# Fitting a nanobody to a CdiA-CT RNase A domain

Our target is a bacterial CdiA-CT RNase A domain-containing protein from Actinomycetota, and the sequence we use may be just one domain of it. The site we will look at is mostly loops, with a helix alongside, and the binder is a 115-residue nanobody. Every structure and outcome here is a computed prediction, and none comes from an assay.

Here is the target: MAHKFTLNQQPAQTRKAHMGGGTGGGYSSQSSNLSSNIKDLATKYPLNSEGKFGKPGVGKSTQQVPSKDPLATGKEFFKKLSVGGKTKDLANGKGKITTFPDKSTIVFRPVSTSDGSPAMSVIVKGPSGLDYKIHFVKEVG

And here is the starting nanobody: EVQLVESGGGLVQAGESLRLSCAASGSLLIDLQMGWYRQPPGKQREGVAAIVLPDIKVYAESVKGRFAISKANAKNTVYLQMNSLRPEDTAVYYCKVRLYGVDYWGQGTQVTVSS

The two are predicted to dock like this:
């Protein structure tokens, strides 16, 4: 038998397809798609010193984003933050949830239970993770 | 479990510069959110500068263009370069790191800017 081929003894797809599975557990420096999406959205909506959108809201761990059209802004946030995630509807049409491979999560409710405003829960997993809510509120004036 | 030690504070004249350091032990700072806060005399603690997410730096409006936050992962240290200091920058400066839902604070370092 002729030996004219270059031997590649490792499957190329296995070596090159890794997004987190081939490096073993405890790989804490891997970025989630949610973090990248937050960075992109932050070019339009600045983050505060805690890495959160908006300004302090009424409740603990809540922020407010003032907008001329709160529902539209909330939908914009959800669309842009959900890139690369798996989105599904919440029960009874109450909203949408997007989940990422690192278990980071966003939940958008067009009508929140607390004050009726459009609202979003943001959970960023990782060593410096975030867990807070954003209410999209009508701007004054 | 994470310990933060600030250094580099002191008494300076208006217009001078200082560099604050925050050395961390007990965990690596790579990929962590970290920041500098200050408490002026008789006032509540306020945010000054932060590295949020891997590469986004945010600053209070009062310090933009004068202060710069940075980190040296090899030294496990975060810095605050403070240029063109003003008397209103007088405060105790604290560093903070968030790790797995817990905020860790340093002990603080005094910065006093005389006119």
């Amino acid at each position: 038998m002729a030996h004219k081929f270059t031997l590649n003894q490792q499957p190329a797809q296995t070596r090159k397809a890794h997004m987190g599975g081939g490096t073993g557990g405890g790989y804490s420096s891997q970025s989630s798609n949610l973090s990248s999406n937050i960075k992109d959205l932050a070019t339009k909506y600045p983050l505060n010193s805690e890495g959160k959108f908006g300004k302090p809201g009424v409740g603990k761990s809540t922020q407010q984003v003032p907008s001329k059209d709160p529902l539209a802004t909330g939908k914009e946030f959800f669309k842009k933050l959900s890139v690369g995630g798996k989105t599904k509807d919440l029960a009874n049409g109450k909203g949408k949830i997007t989940t990422f491979p690192d278990k980071s999560t966003i939940v958008f409710r067009p009508v929140s239970t607390s004050d009726g405003s459009p609202a979003m829960s943001v959970i960023v997993k990782g060593p410096s993770g975030l867990d807070y809510k954003i209410h999209f509120v009508k701007e004054v004036g | 479990e994470v310990q933060l030690v600030e250094s580099g504070g002191g008494l300076v004249q208006a217009g001078e510069s200082l560099r604050l350091s925050c050395a961390a032990s007990g965990s690596l700072l790579i990929d962590l959110q970290m920041g500098w806060y200050r408490q002026p005399p008789g006032k509540q603690r306020e945010g000054v500068a932060a590295i949020v997410l891997p590469d986004i730096k945010v600053y209070a409006e009062s310090v933009k263009g004068r202060f710069a936050i940075s980190k040296a992962n090899a030294k496990n240290t975060v810095y605050l370069q403070m240029n063109s200091l003003r008397p209103e920058d007088t405060a105790v400066y604290y560093c903070k790191v968030r790790l797995y839902g817990v905020d860790y604070w340093g002990q603080g370092t005094q910065v006093t800017v005389s006119s």

We number both chains sequentially, without an antibody numbering scheme. At the start, the nanobody's CDR1 and CDR3 meet the target loop carrying Pro127 and Ser128. CDR2 rests against Ile38 and Lys39 in the target's helix, and against Ser49 and Gly51 in another loop. At each step, a script makes substitutions in the best design so far, the parent sequence, and we compare the two.

## Around the target's Pro127 and Ser128

We begin in CDR1 with L32Y and Q33K, and the variant is predicted to bind more weakly. In the parent, Leu32 lies against the target's Pro127, while Gln33 touches Ser128 and makes a backbone hydrogen bond with it. The variant has no reliable pose. A bulky ring or a new charge may fit poorly here, but we cannot tell which matters.

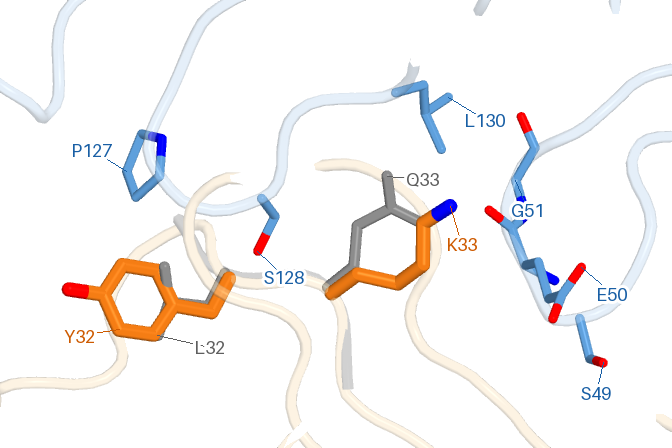
L32Y and Q33K are overlaid on the parent's pose near target Pro127 and Ser128, with old side chains gray, new ones orange and target residues blue. These views use one predicted model apiece and draw its polar contacts as dashes; a bond that most other predictions lack is treated as absent in the text.

Now take R98Y and L99I in CDR3, which leave predicted binding about the same. Tyr98 keeps Arg98's contact and backbone hydrogen bond with the target's Ser128, so these apparently do not require arginine. Ile99 only grazes Pro127, where Leu99 sat against it. We keep the parent.

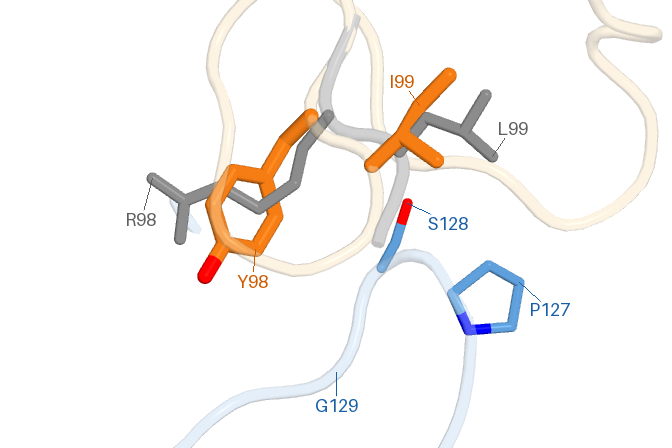
R98Y and L99I are shown beside target Pro127, Ser128 and Gly129.

## CDR2, the helix and the Ser49 loop

With L53G and I56L, the nanobody is predicted to bind much more weakly. Leu53 normally rests on the target's Ile38 and Ile56 on Lys39, but this variant cannot be placed with confidence. Glycine removes a hydrophobic side chain and loosens the backbone, which makes it a plausible culprit.

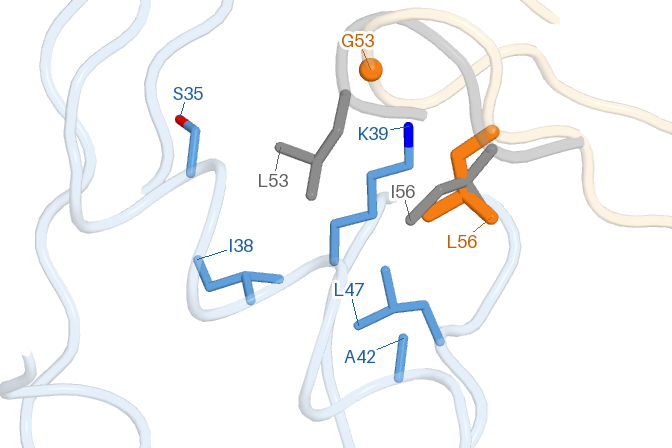
L53G and I56L are overlaid on the parent's pose near target Ile38 and Lys39.

Next come A50P and I56L, again predicted to bind much more weakly. The parent's small Ala50 sits against the target's Ser49, and Ile56 against Lys39; the variant's pose is uncertain. Proline lacks a backbone NH and could disturb the strand leading into CDR2, though I56L has now figured in both losses.

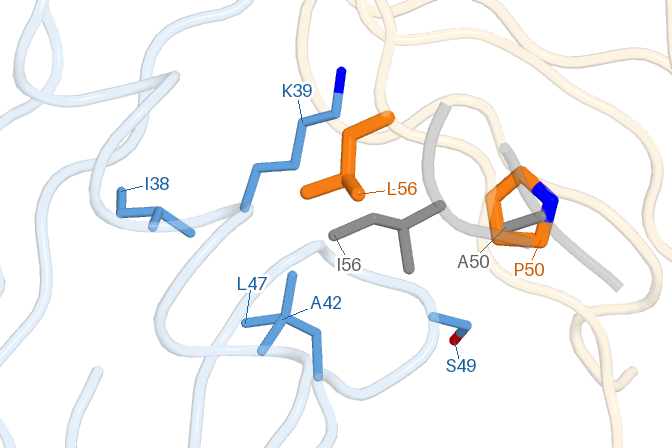
A50P and I56L appear with target Lys39, Leu47 and Ser49.

V52I with L53M gives a variant predicted to bind more weakly. Val52 lies on the target's Gly51 and Leu53 on Ile38, and no dependable pose remains after the change. Both replacements are still hydrophobic, so shape may matter here as well as chemistry.

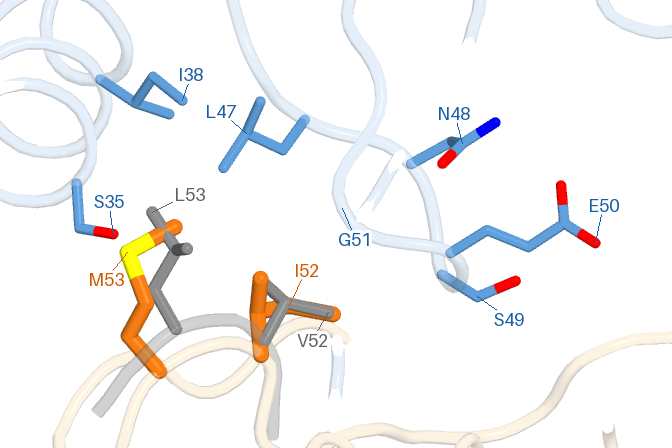
V52I and L53M are overlaid on the parent's pose near target Ile38 and Gly51.

For P54V and I56T, predicted binding is essentially unchanged. Pro54 only brushed the target's Ser31, and Val54 finds no lasting partner. Thr56 meets Leu7, where Ile56 met Lys39. Elsewhere, the nanobody's Gln33 and Arg98 lose their backbone hydrogen bonds to Ser128, while Asp31 gains one; Gln33 moves to the target's Glu50, and Lys64 reaches its Asn8. The trades seem to cancel, and the parent stays.

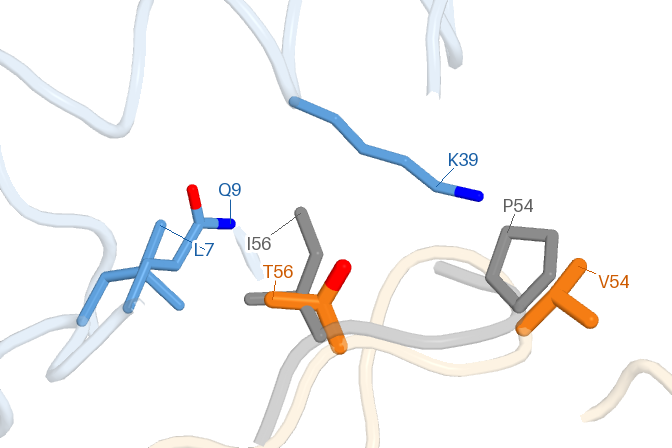
P54V and I56T are shown with target Leu7, Gln9 and Lys39.

The step with I56A and K96H is predicted to bind much more weakly. Ile56 had covered part of the target's Lys39, and Lys96, in CDR3, had just reached Glu50. Without a trustworthy pose, we can only suggest that alanine offers too little surface, or that losing a positive charge near the glutamate is costly.

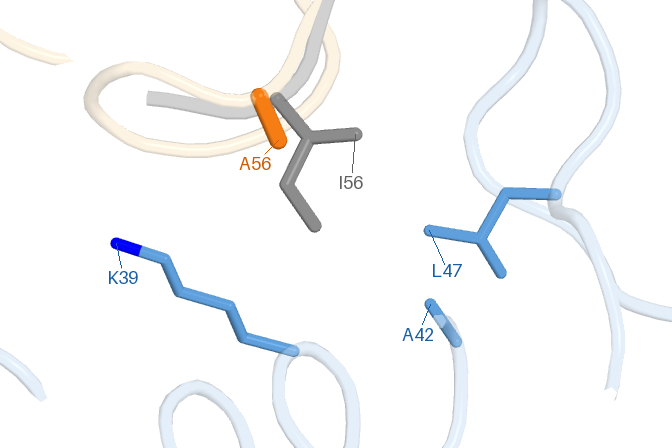
I56A is overlaid on the parent's pose near target Lys39, Ala42 and Leu47.

Combine A50P with K96Q, and the design is predicted to bind much more weakly. The changes fall beside the target's Ser49 and Glu50, and again no pose is convincing. Both substitutions repeat a feature of earlier losses, proline at 50 and removal of Lys96, so both remain suspects.

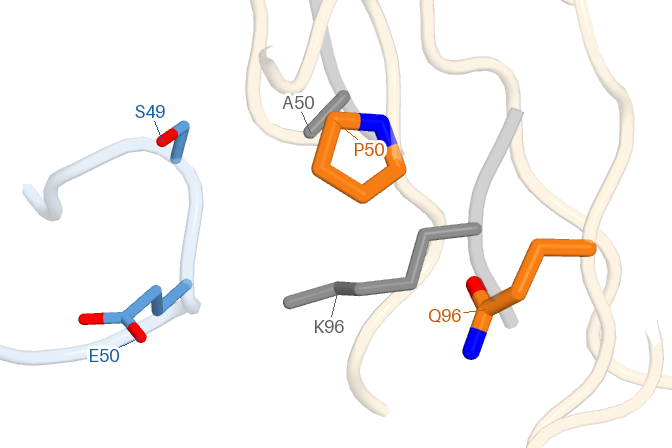
A50P and K96Q appear beside target Ser49 and Glu50.

D31N and V52Y together are predicted to bind much more weakly. Asp31 only skims the target's Ser29 and Ser128, whereas Val52 sits directly on Gly51. The variant has no settled pose. A glycine lets a partner come close to the backbone, and tyrosine may be too large for that approach.

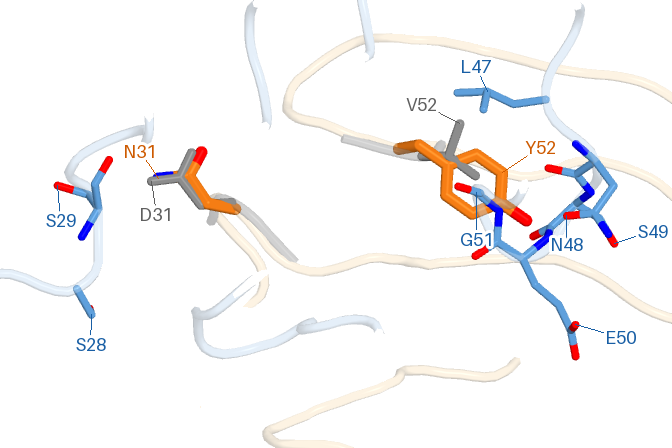
D31N and V52Y are overlaid on the parent's pose near target Ser29 and Gly51.

With L53I and I56P, we have a design predicted to bind much more weakly. These positions faced the target's Ile38 and Lys39, and the new arrangement cannot be resolved. Isoleucine branches closer to the backbone than leucine, and proline restricts the loop, so either could spoil the fit to the helix.

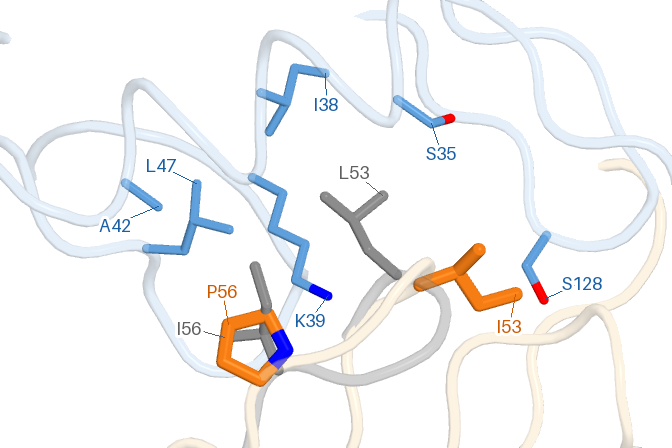
L53I and I56P are overlaid on the parent's pose near target Ile38 and Lys39.

## Across the three CDRs

D55N with Y100L makes little difference to predicted binding. Asp55 was in marginal contact with the target's Lys39, and Asn55 makes a backbone hydrogen bond to it. Leu100 keeps Tyr100's backbone-to-backbone bond with Pro127, but both it and Leu99 cease to pack there. Meanwhile, Arg98 gains a salt bridge to the target's Glu50, Val52 also meets Glu50, and Leu53 meets Ser35. We are still on the starting sequence.

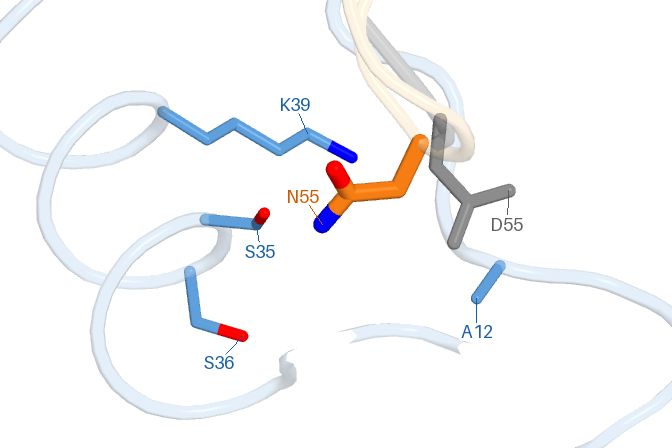
D55N is shown near target Ser35, Ser36 and Lys39.

Now I56L and Y100W: this variant is predicted to bind more tightly, and it becomes the parent sequence. Trp100 keeps the backbone bond to the target's Pro127 and lies across both Gly126 and Pro127, a surface that suits a broad, flat ring. Leu56 leaves Lys39 and lightly touches Ala42 and Leu47. The pose also shifts: Gln33 trades packing on Ser128 for Glu50, and the nanobody's Ala60 and Glu61 reach the target's Phe5 and Lys4. We cannot divide the credit, but leucine at 56 is evidently tolerable, which points toward its partners in the earlier losses.

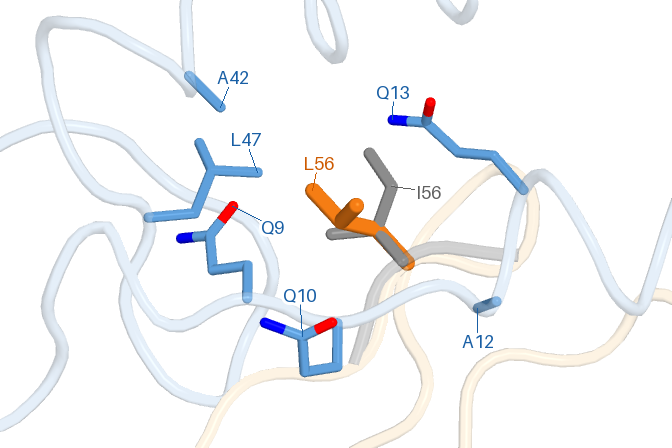
I56L is shown with target Gln10, Ala42 and Leu47.

On that parent, Q33M and K57P are predicted to bind more tightly, and we carry both forward. Gln33 had touched the target's Glu50 and hydrogen-bonded to its backbone. Met33 gives that up, keeps the backbone bond to Ser128, and settles against Ser128 and Leu130, a natural partner for a flexible hydrophobic chain. Lys57 had no stable contact, and Pro57 just brushes Gln10, so any contribution from it may lie in loop shape.

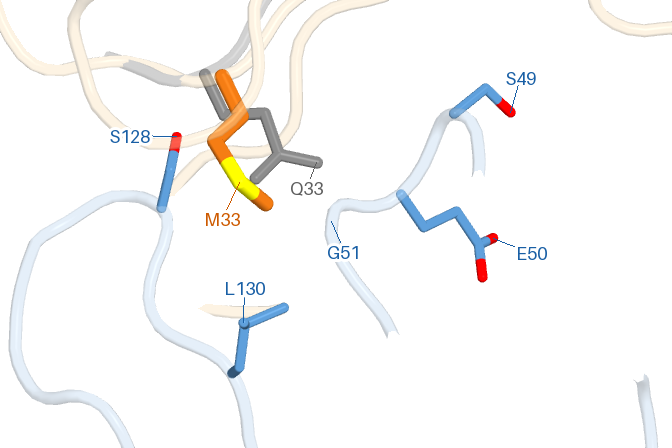
Q33M appears among target Glu50, Ser128 and Leu130.

Adding M34P and P54R gives a design predicted to bind more tightly, our new parent. Position 34 makes no persistent target contact before or after, and position 54 goes from none to a faint touch on Tyr27. Those contacts do not explain the gain, so the effect may be indirect. Arg98 forms a salt bridge with the target's Glu50, Val58 meets Ser49, and Asp31 replaces Leu32 against Pro127, while Met33 lets go of Ser128.

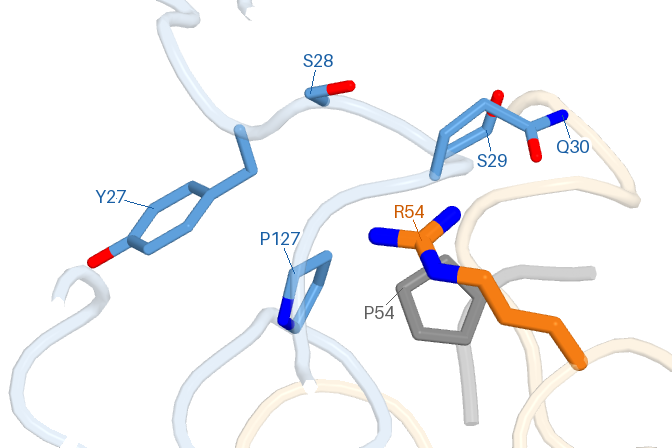
P54R is shown near target Tyr27, Ser28 and Ser29.

When we try L28S and L99Y, the variant is predicted to bind more weakly. Position 28 has no consistent contact either way, and Tyr99 lies on the target's Pro127 as Leu99 did. But the pose moves. Val58 picks up the target's Leu47 and Asn48, while Met33 loses Glu50, Ala50 loses Ser49, and the framework's Tyr37 loses its hydrogen bond to Ser49. The cost may come from this looser hold on the Ser49 loop.

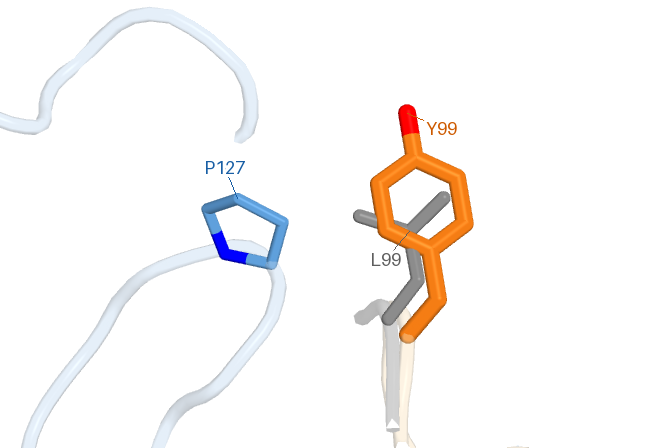
L99Y is shown beside target Pro127.

A50G and L56A yield a variant predicted to bind much more weakly. In the current parent, Ala50 rests on the target's Ser49 and Leu56 on Lys39. Both substitutions trim away carbon atoms at those contacts, which may be why no reliable pose emerges.

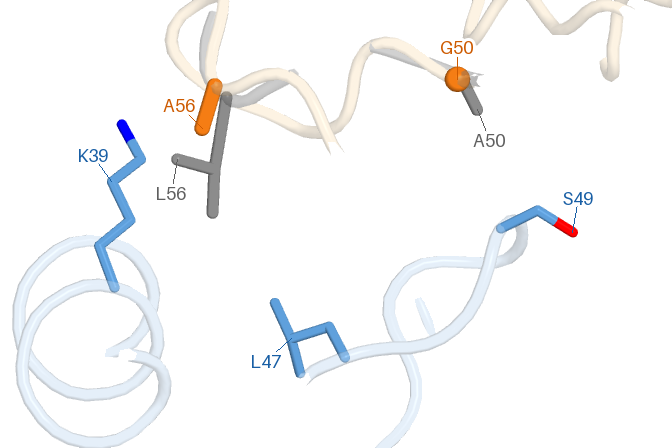
A50G and L56A are overlaid on the parent's pose near target Lys39 and Ser49.

## The whole interface

The best design carries Q33M, M34P, P54R, I56L, K57P and Y100W. It is predicted to bind much more tightly than the start, with moderate confidence in the modelled interface.

Here is its sequence: EVQLVESGGGLVQAGESLRLSCAASGSLLIDLMPGWYRQPPGKQREGVAAIVLRDLPVYAESVKGRFAISKANAKNTVYLQMNSLRPEDTAVYYCKVRLWGVDYWGQGTQVTVSS

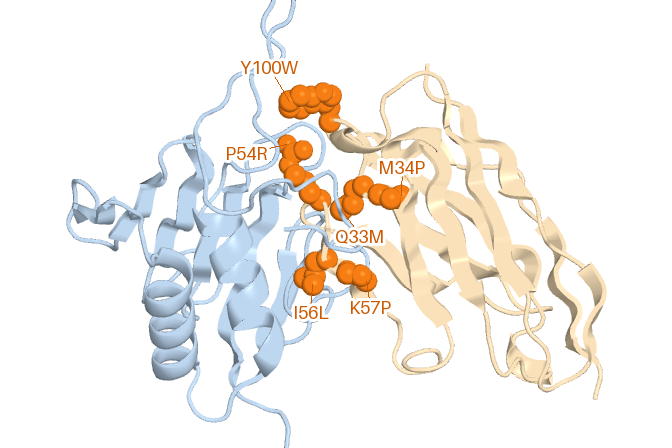
The final complex shows the target in pale blue, the nanobody in pale orange and side chains that differ from the start as orange spheres.

So what does this target want? Every substitution came with a partner, so we read these as patterns in the predictions. At the target's Gly126 and Pro127, they favor a broad aromatic at nanobody position 100, with its backbone hydrogen bond intact and Leu99 and Asp31 alongside.

Along the target's Ser49 to Gly51, they favor compact side chains: Ala50, Val52 and Val58, with Tyr37 hydrogen-bonding to Ser49. Met33 rests on the target's Glu50, and Arg98 pairs with its charge, although that arginine also sits near the like-charged Lys52.

At the helix, they favor Leu53 against Ile38 and Lys39, Leu56 along Lys39, and Asp55 in a salt bridge with that lysine. Prolines at 34 and 57 and arginine at 54 accompany gains with little or no direct contact.

Finally, the predictions favor keeping Leu53 and Lys96, and avoiding proline or glycine at 50, anything larger than valine at 52, and alanine or proline at 56.